# Side-chain changes in a minibinder against a DUF2312 protein

The binder covered a largely helical surface of a DUF2312 domain-containing protein from Alphaproteobacteria, where aliphatic side chains lay among acidic and basic ones and a loop presented a tyrosine. The 77-residue minibinder laid two helices against this surface.

Target sequence: MAETTDDRLRLLIERLEEEKKGITDDIKEVYGEAKAVGYDVKIMREVVKLRKLKADDRREMDTVLETYKAALGIE

Starting binder: DEDDAEEEVKEFKLIEEELFAAIVLFAELEGEGNGKGGSEEDAREEEEMIARIIERADKRIKRIALIVEEAEEERDR

Predicted structure:
């Protein structure tokens, strides 16, 4: 039986969840201060999403472009 | 079971990225929007709050590293 090992790993996962919740609460604090200053948090969250998506799209587009350049011998 | 700690580390990295993205955006808006409309004291309070959040996040990162090391030792047993 490996219950002792499973118990220790479960405890470690629980500690990780506590740290994750702390970061999530910190995120709420940042947006809370932004709202207090007068910013629209809903729009701020959308900007963060767009910035993340744009970076992913840029990498994907660069990869596809390189593939086409190689296939066509264009520089 | 044993892979749950690795999944939590992956999720932690994503959440950490979101925290710093929010901080960066807030700082950019303050610099662009002439947030100096508030008092000097208000600007200082904001700066101190951000510094505390960054410090807390740094401490959590160090604790996560220790927890991961502990989990790897457990798997070596």
């Amino acid at each position: 039986m490996a219950e002792t090992t499973d118990d220790r790993l479960r405890l470690l996962i629980e500690r990780l969840e506590e740290e994750k919740k702390g970061i999530t609460d910190d995120i709420k604090e940042v947006y809370g201060e932004a709202k207090a200053v007068g910013y629209d948090v809903k729009i701020m969250r959308e900007v963060v999403k767009l910035r993340k998506l744009k970076a992913d799209d840029r990498r994907e587009m660069d990869t596809v472009l390189e593939t086409y350049k190689a296939a066509l011998g264009i520089e | 079971d044993e892979d749950d700690a690795e999944e939590e580390v992956k999720e932690f990295k994503l959440i950490e990225e979101e925290l710093f993205a929010a901080i960066v955006l807030f700082a950019e808006l303050e610099g662009e929007g002439n947030g100096k409309g508030g008092s000097e004291e208000d600007a200082r309070e904001e700066e101190e709050m951000i510094a505390r959040i960054i410090e807390r996040a740094d401490k959590r990162i160090k604790r996560i590293a220790l927890i991961v090391e502990e989990a790897e030792e457990e798997r070596d047993r």

All structures and changes in binding described here were predicted by computation, and none was measured. Each mutant was made from, and compared with, the incumbent, meaning the best design up to that point.

## L25N and E74I

With L25N and E74I installed, the design was predicted to be a far inferior binder. In the binder's first helix, L25 had rested against target M44 and V47. In its second, E74 had contacted target T5, R8 and L9, forming a salt bridge with R8. The mutant could not be placed reliably on the target. Either a polar amide on a hydrophobic patch or the loss of an ion pair could have been responsible, and the starting design remained the incumbent.

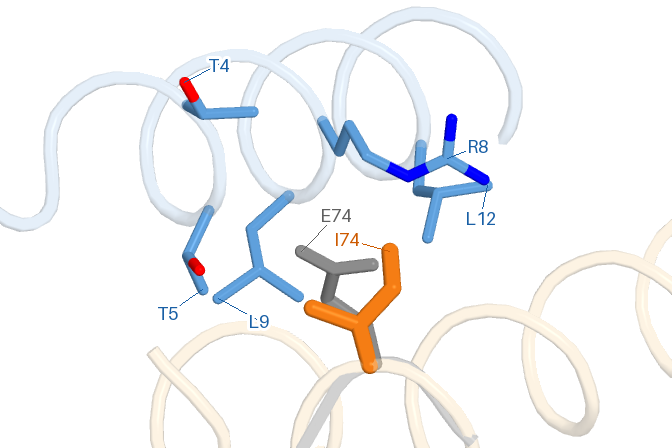
E74I is overlaid on the earlier pose, with the old side chain in gray, the new one in orange, and target T4, T5, R8, L9 and L12 in blue. These views use one predicted model apiece and draw its polar contacts as dashes; the text goes by what most predictions agree on, which may be fewer bonds.

## E8L and L25A

When the binder underwent E8L and L25A, its complex was predicted to form far less readily, and both changes were dropped. Binder E8, in the first helix, had touched target L16 and E17 and paired with target K20. Leucine added target I13 and removed the charge repulsion with E17, but gave up the salt bridge. Binder A25 still reached target V47 but not M44, and the hydrogen bonds from binder L29 and E30 to target Y39 disappeared. These losses apparently outweighed new packing elsewhere, although neither change could be blamed alone.

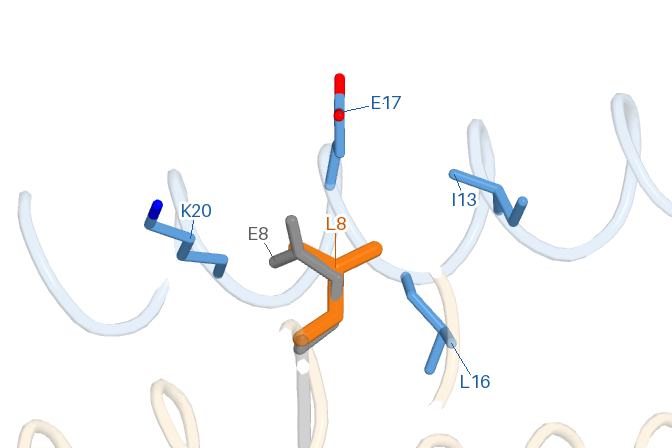
E8L is shown with target I13, L16, E17 and K20, the old binder overlaid on the new pose.

## I15Y and G35A

The binder was modified through I15Y and G35A, and its predicted affinity rose. In the first helix, I15 had lain against target K20 and I23; tyrosine kept these neighbours and extended to T24 and I27. Binder loop position 35 made no persistent target contact as either glycine or alanine. Broader coverage by the aromatic ring was therefore the likelier explanation, though the changes were not tested separately. Both were carried forward in the new incumbent.

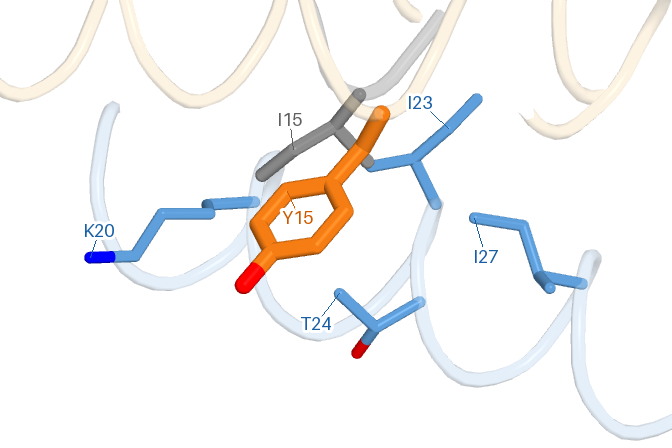
I15Y is shown with target K20, I23, T24 and I27.

## E8A and R60H

Carrying E8A and R60H, the mutant was modelled as a much poorer binder and was set aside. Binder A8 retained target L16 but lost the salt bridge to K20. In the second helix, R60 had formed salt bridges with target E19 and D26. Histidine still touched target G22 and I23, but replaced those bridges with a hydrogen bond to E19. Removing charge pairs from both helices plausibly accounted for the decline.

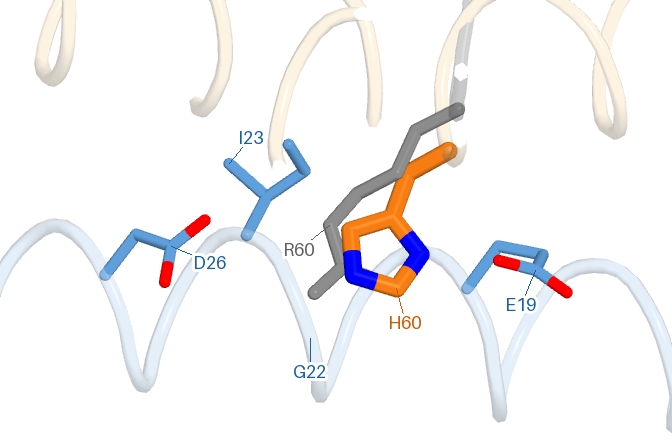
R60H is shown with target E19, G22, I23 and D26, the old binder overlaid on the new pose.

## A21L

After A21L, the complex was expected to form about as readily as before. Binder A21, in the first helix, had touched target V48, and leucine reached K52 as well. The site appeared to have room for a larger side chain without rewarding it, so alanine was retained.

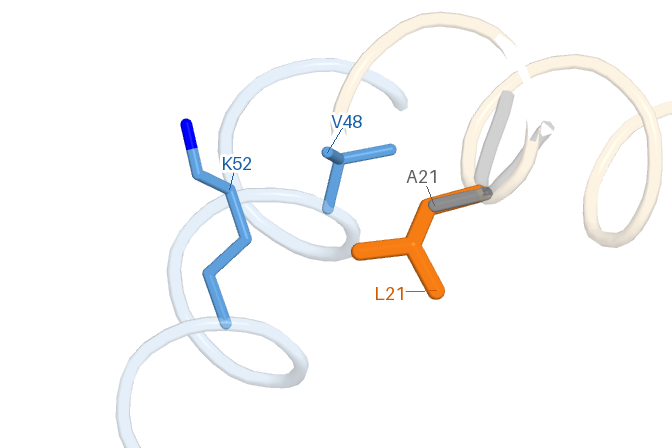
A21L is shown with target V48 and K52.

## E17K

The change E17K left computed affinity roughly steady. Binder E17, in the first helix, had only grazed target K52, while the new lysine lay near the like charge of target R59. Tolerance of a charge reversal suggested a peripheral position that contributed little. The incumbent kept its glutamate.

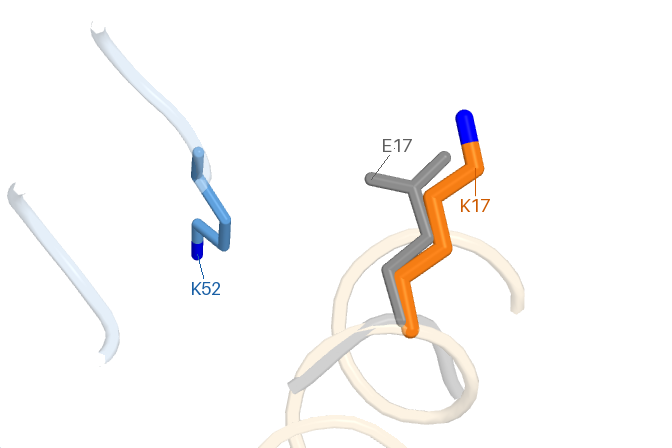
E17K is shown with target K52.

## E18R and F26V

With E18R and F26V in the first helix, the design was predicted to be a far weaker binder and was not retained. Binder E18 had leaned on target I27, and F26 had covered target E33, A34 and Y39. No dependable bound arrangement emerged for the mutant. A short, branched valine probably could not fill the space of the phenyl ring, but the charge reversal may also have contributed.

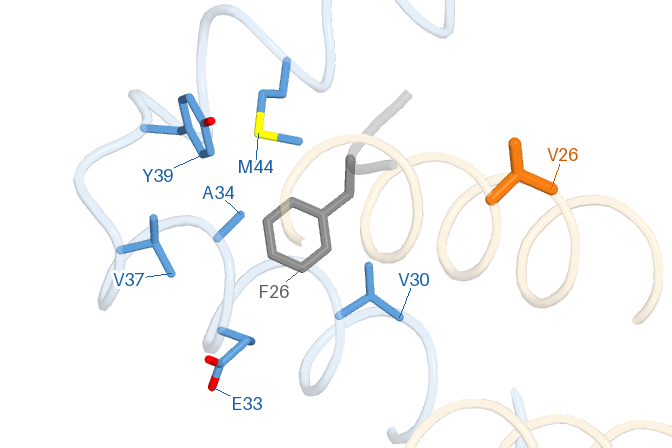
F26V is overlaid on the earlier pose beside target V30, E33, A34, V37, Y39 and M44.

## I53N

Once the binder underwent I53N, its complex was computed to form much less readily. I53, in the second helix, had nestled against target D26, E29 and V30. Asparagine kept only V30 of these and hydrogen-bonded to target E33, while the distant salt bridge between binder E8 and target K20 was lost. Despite its acidic surroundings, this position seemed to need hydrophobic packing more than a hydrogen bond. Isoleucine stayed.

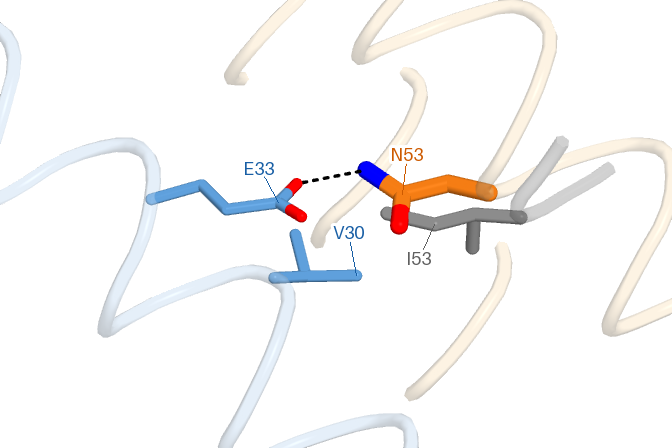
I53N is shown with target V30 and E33, the old binder overlaid on the new pose.

## L29I

The binder was altered through L29I, and its modelled affinity fell. Near the end of the first helix, L29 had contacted target Y39 and M44 and made a backbone hydrogen bond to Y39. Isoleucine preserved the packing but not the bond. Branching closer to the main chain may have disturbed the local geometry, and leucine was kept.

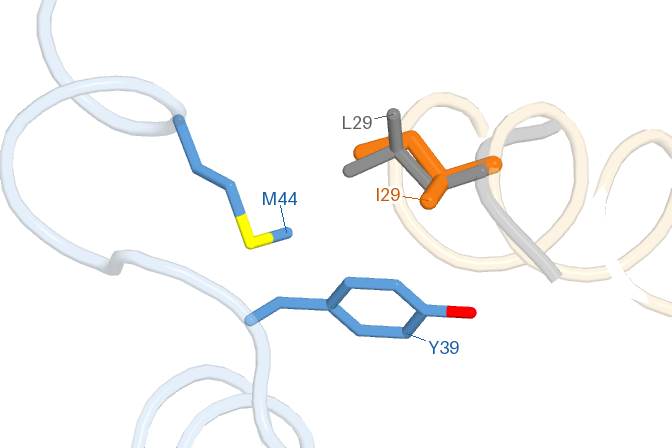
L29I is shown with target Y39 and M44.

## L25M

With L25M installed, the mutant was predicted to be an inferior binder and was discarded. Methionine touched target M44 and V47, just as leucine had, so the contacts did not explain the result. One possibility was that the more flexible chain cost more to hold in place.

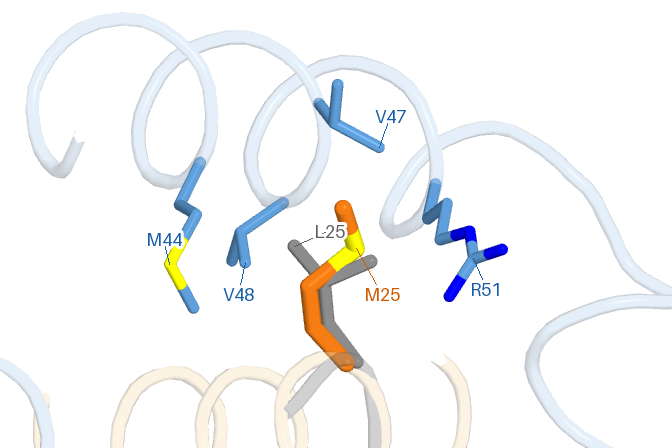
L25M is shown with target M44, V47, V48 and R51, the old binder overlaid on the new pose.

## L19I and F26V

Following L19I and F26V, the complex was expected to form far less readily, and the incumbent stood. In the first helix, L19 had sat among target I23, D26 and I27, and F26 against target E33, A34 and Y39. The mutant's position on the target was too uncertain to assign contacts. This second large decline involving F26V was consistent with a need for the ring, although valine had again arrived with another change.

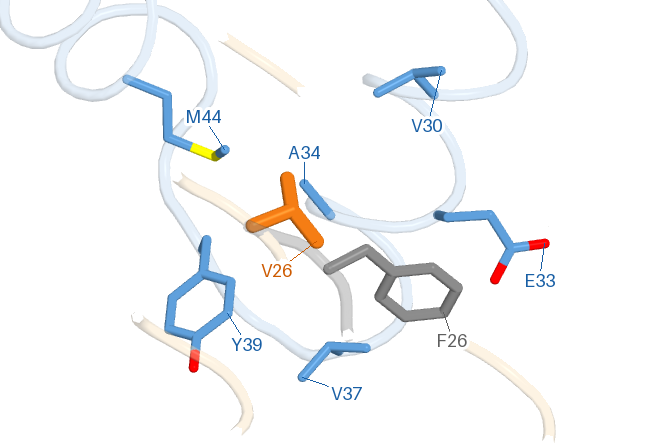
F26V is shown with target V30, E33, A34, V37, Y39 and M44.

## R60Y

Modification through R60Y lowered predicted affinity sharply. Binder R60 had lain across target G22 and I23 while pairing with E19 and D26, and the tyrosine mutant yielded no trustworthy complex. This single change showed that the position mattered in itself. Together with the earlier histidine mutant, it suggested that a ring could not replace a long, positively charged side chain between these carboxylates. Arginine was retained.

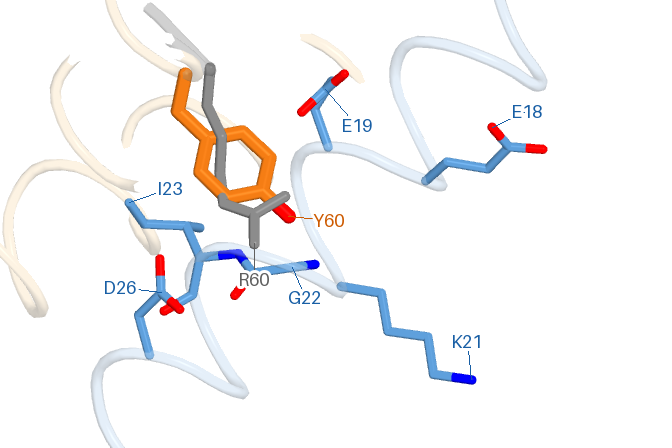
R60Y is overlaid on the earlier pose beside target E18, E19, K21, G22, I23 and D26.

## E28L

Bearing E28L, the design was computed to be a far inferior binder and was not pursued. E28, in the first helix, had formed a salt bridge with target R51, whereas leucine found no lasting partner. Farther away, binder E8 and V9 lost target L16, and binder Y15 lost target I23. The ion pair may thus have helped to seat the whole helix.

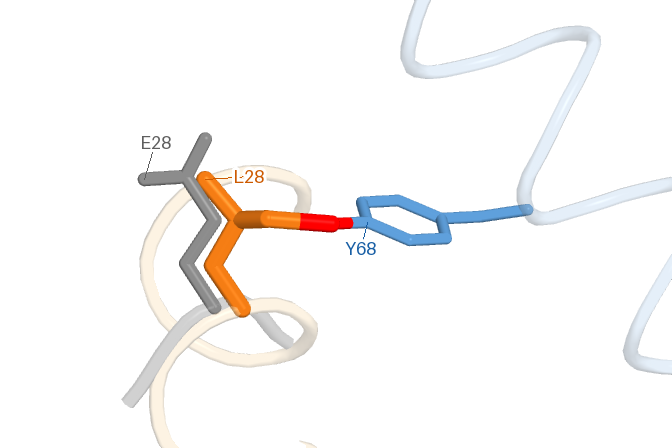
E28L is shown with target Y68, the old binder overlaid on the new pose.

## I64F

When the binder underwent I64F, its complex was predicted to form more readily. I64, in the second helix, had contacted target L16 and E19, while phenylalanine contacted only L16. Elsewhere, binder V68 gained target L16 as binder V9 lost it, binder A71 met target L12, and binder F12 met target K20. The benefit may have come from the ring and the neighbouring helical turns settling onto the target's leucines. This mutant became the incumbent.

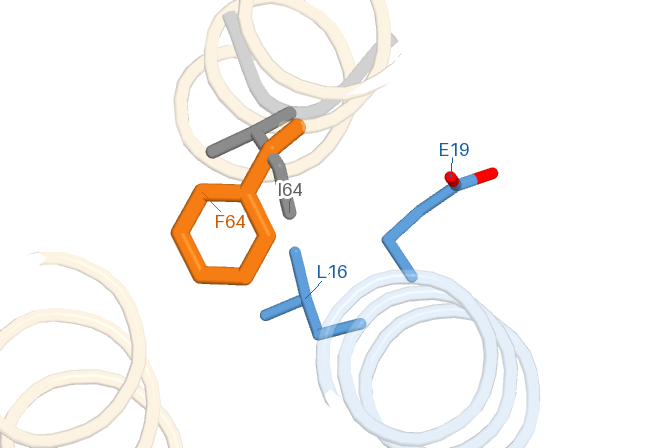
I64F is shown with target L16 and E19.

## A22G

The binder was modified through A22G, and its computed affinity held about steady. The methyl group of A22, in the first helix, had rested on target Y31; glycine only brushed target V30, Y31 and V48. That small contact appeared dispensable, but its removal brought no advantage and alanine stayed.

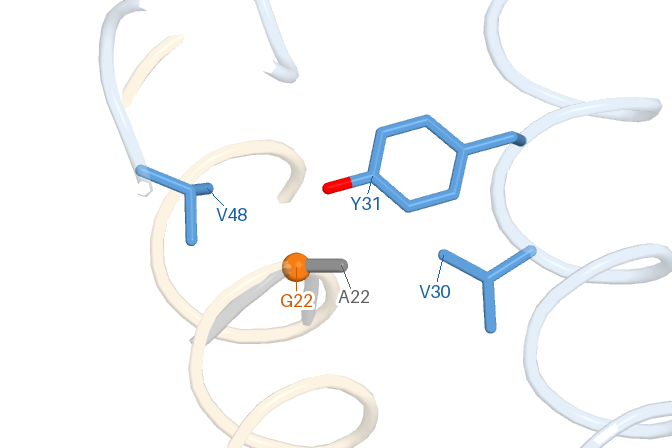
A22G is shown with target V30, Y31 and V48.

## A35M

With A35M installed, the mutant was predicted to be a roughly equivalent binder. In the binder's loop, A35 had scarcely reached target Y39, whereas methionine lay against V37, G38 and Y39. The cost of ordering a flexible side chain on a loop may have offset the added packing. The change was not carried forward.

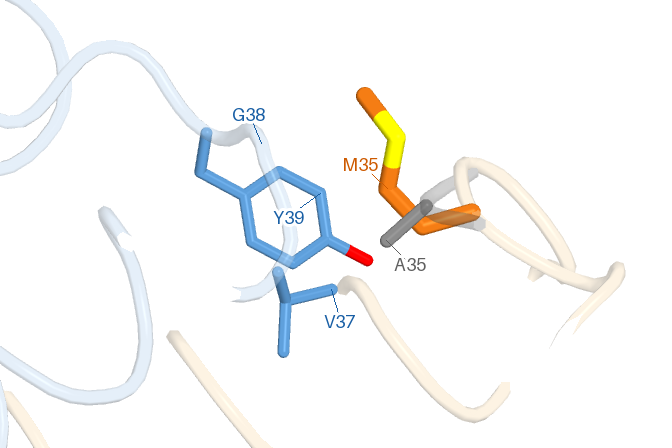
A35M is shown with target V37, G38 and Y39.

## L19I and A57L

After L19I and A57L, the complex was modelled as forming far less readily, and neither change was kept. Binder I19 held on to target I23 and I27 but lost D26. In the second helix, A57 had only skimmed target I23 and D26, and leucine now pressed against I23. Binder I53 also lost target D26. Altered branching and added bulk may have crowded this part of the interface, but their effects could not be separated.

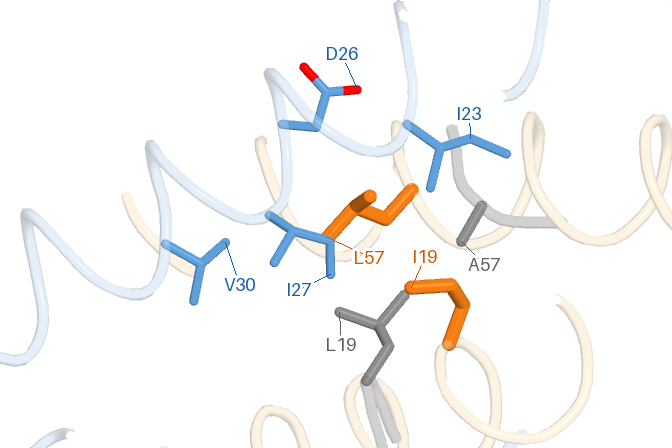
L19I and A57L are shown with target I23, D26, I27 and V30, the old binder overlaid on the new pose.

## The final design: I15Y, G35A and I64F

The best design carried I15Y, G35A and I64F. It was predicted to bind far better than the starting design, and its interface was modelled with confidence.

Final binder: DEDDAEEEVKEFKLYEEELFAAIVLFAELEGEGNAKGGSEEDAREEEEMIARIIERADKRIKRFALIVEEAEEERDR

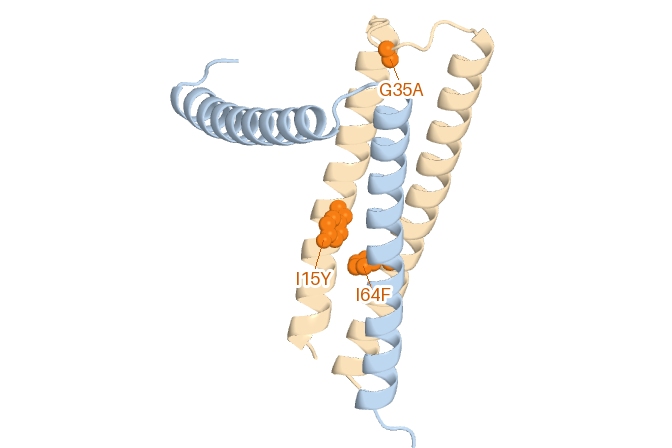
The final complex is shown with the target in pale blue, the binder in pale orange and the side chains that differ from the start as orange spheres.

The predictions favored a binder with closely fitted hydrophobic side chains supported by specific charge pairs. Single changes supported leucine at binder position 25 against target M44 and V47, leucine at 29 against target Y39 and M44, isoleucine at 53 against target V30, and phenylalanine at 64 against target L16. They also supported glutamate at 28 opposite target R51, and arginine at 60 between target E19 and D26. Evidence from paired changes was less direct, but pointed to tyrosine at binder position 15 along target K20 to I27, phenylalanine at 26 beside target A34 and Y39, leucine at 19 near target I23, and glutamate at 8 opposite target K20.

The predictions disfavored removing those salt bridges, placing polar side chains at the hydrophobic positions, and even conservative replacement of binder L25 or L29. Binder positions 17, 21, 22 and 35 tolerated the single changes tried, but extra contacts at 21 and 35 brought no expected gain in affinity. The favored designs instead placed aromatic rings at 15 and 64, where isoleucines had already faced the target's helix.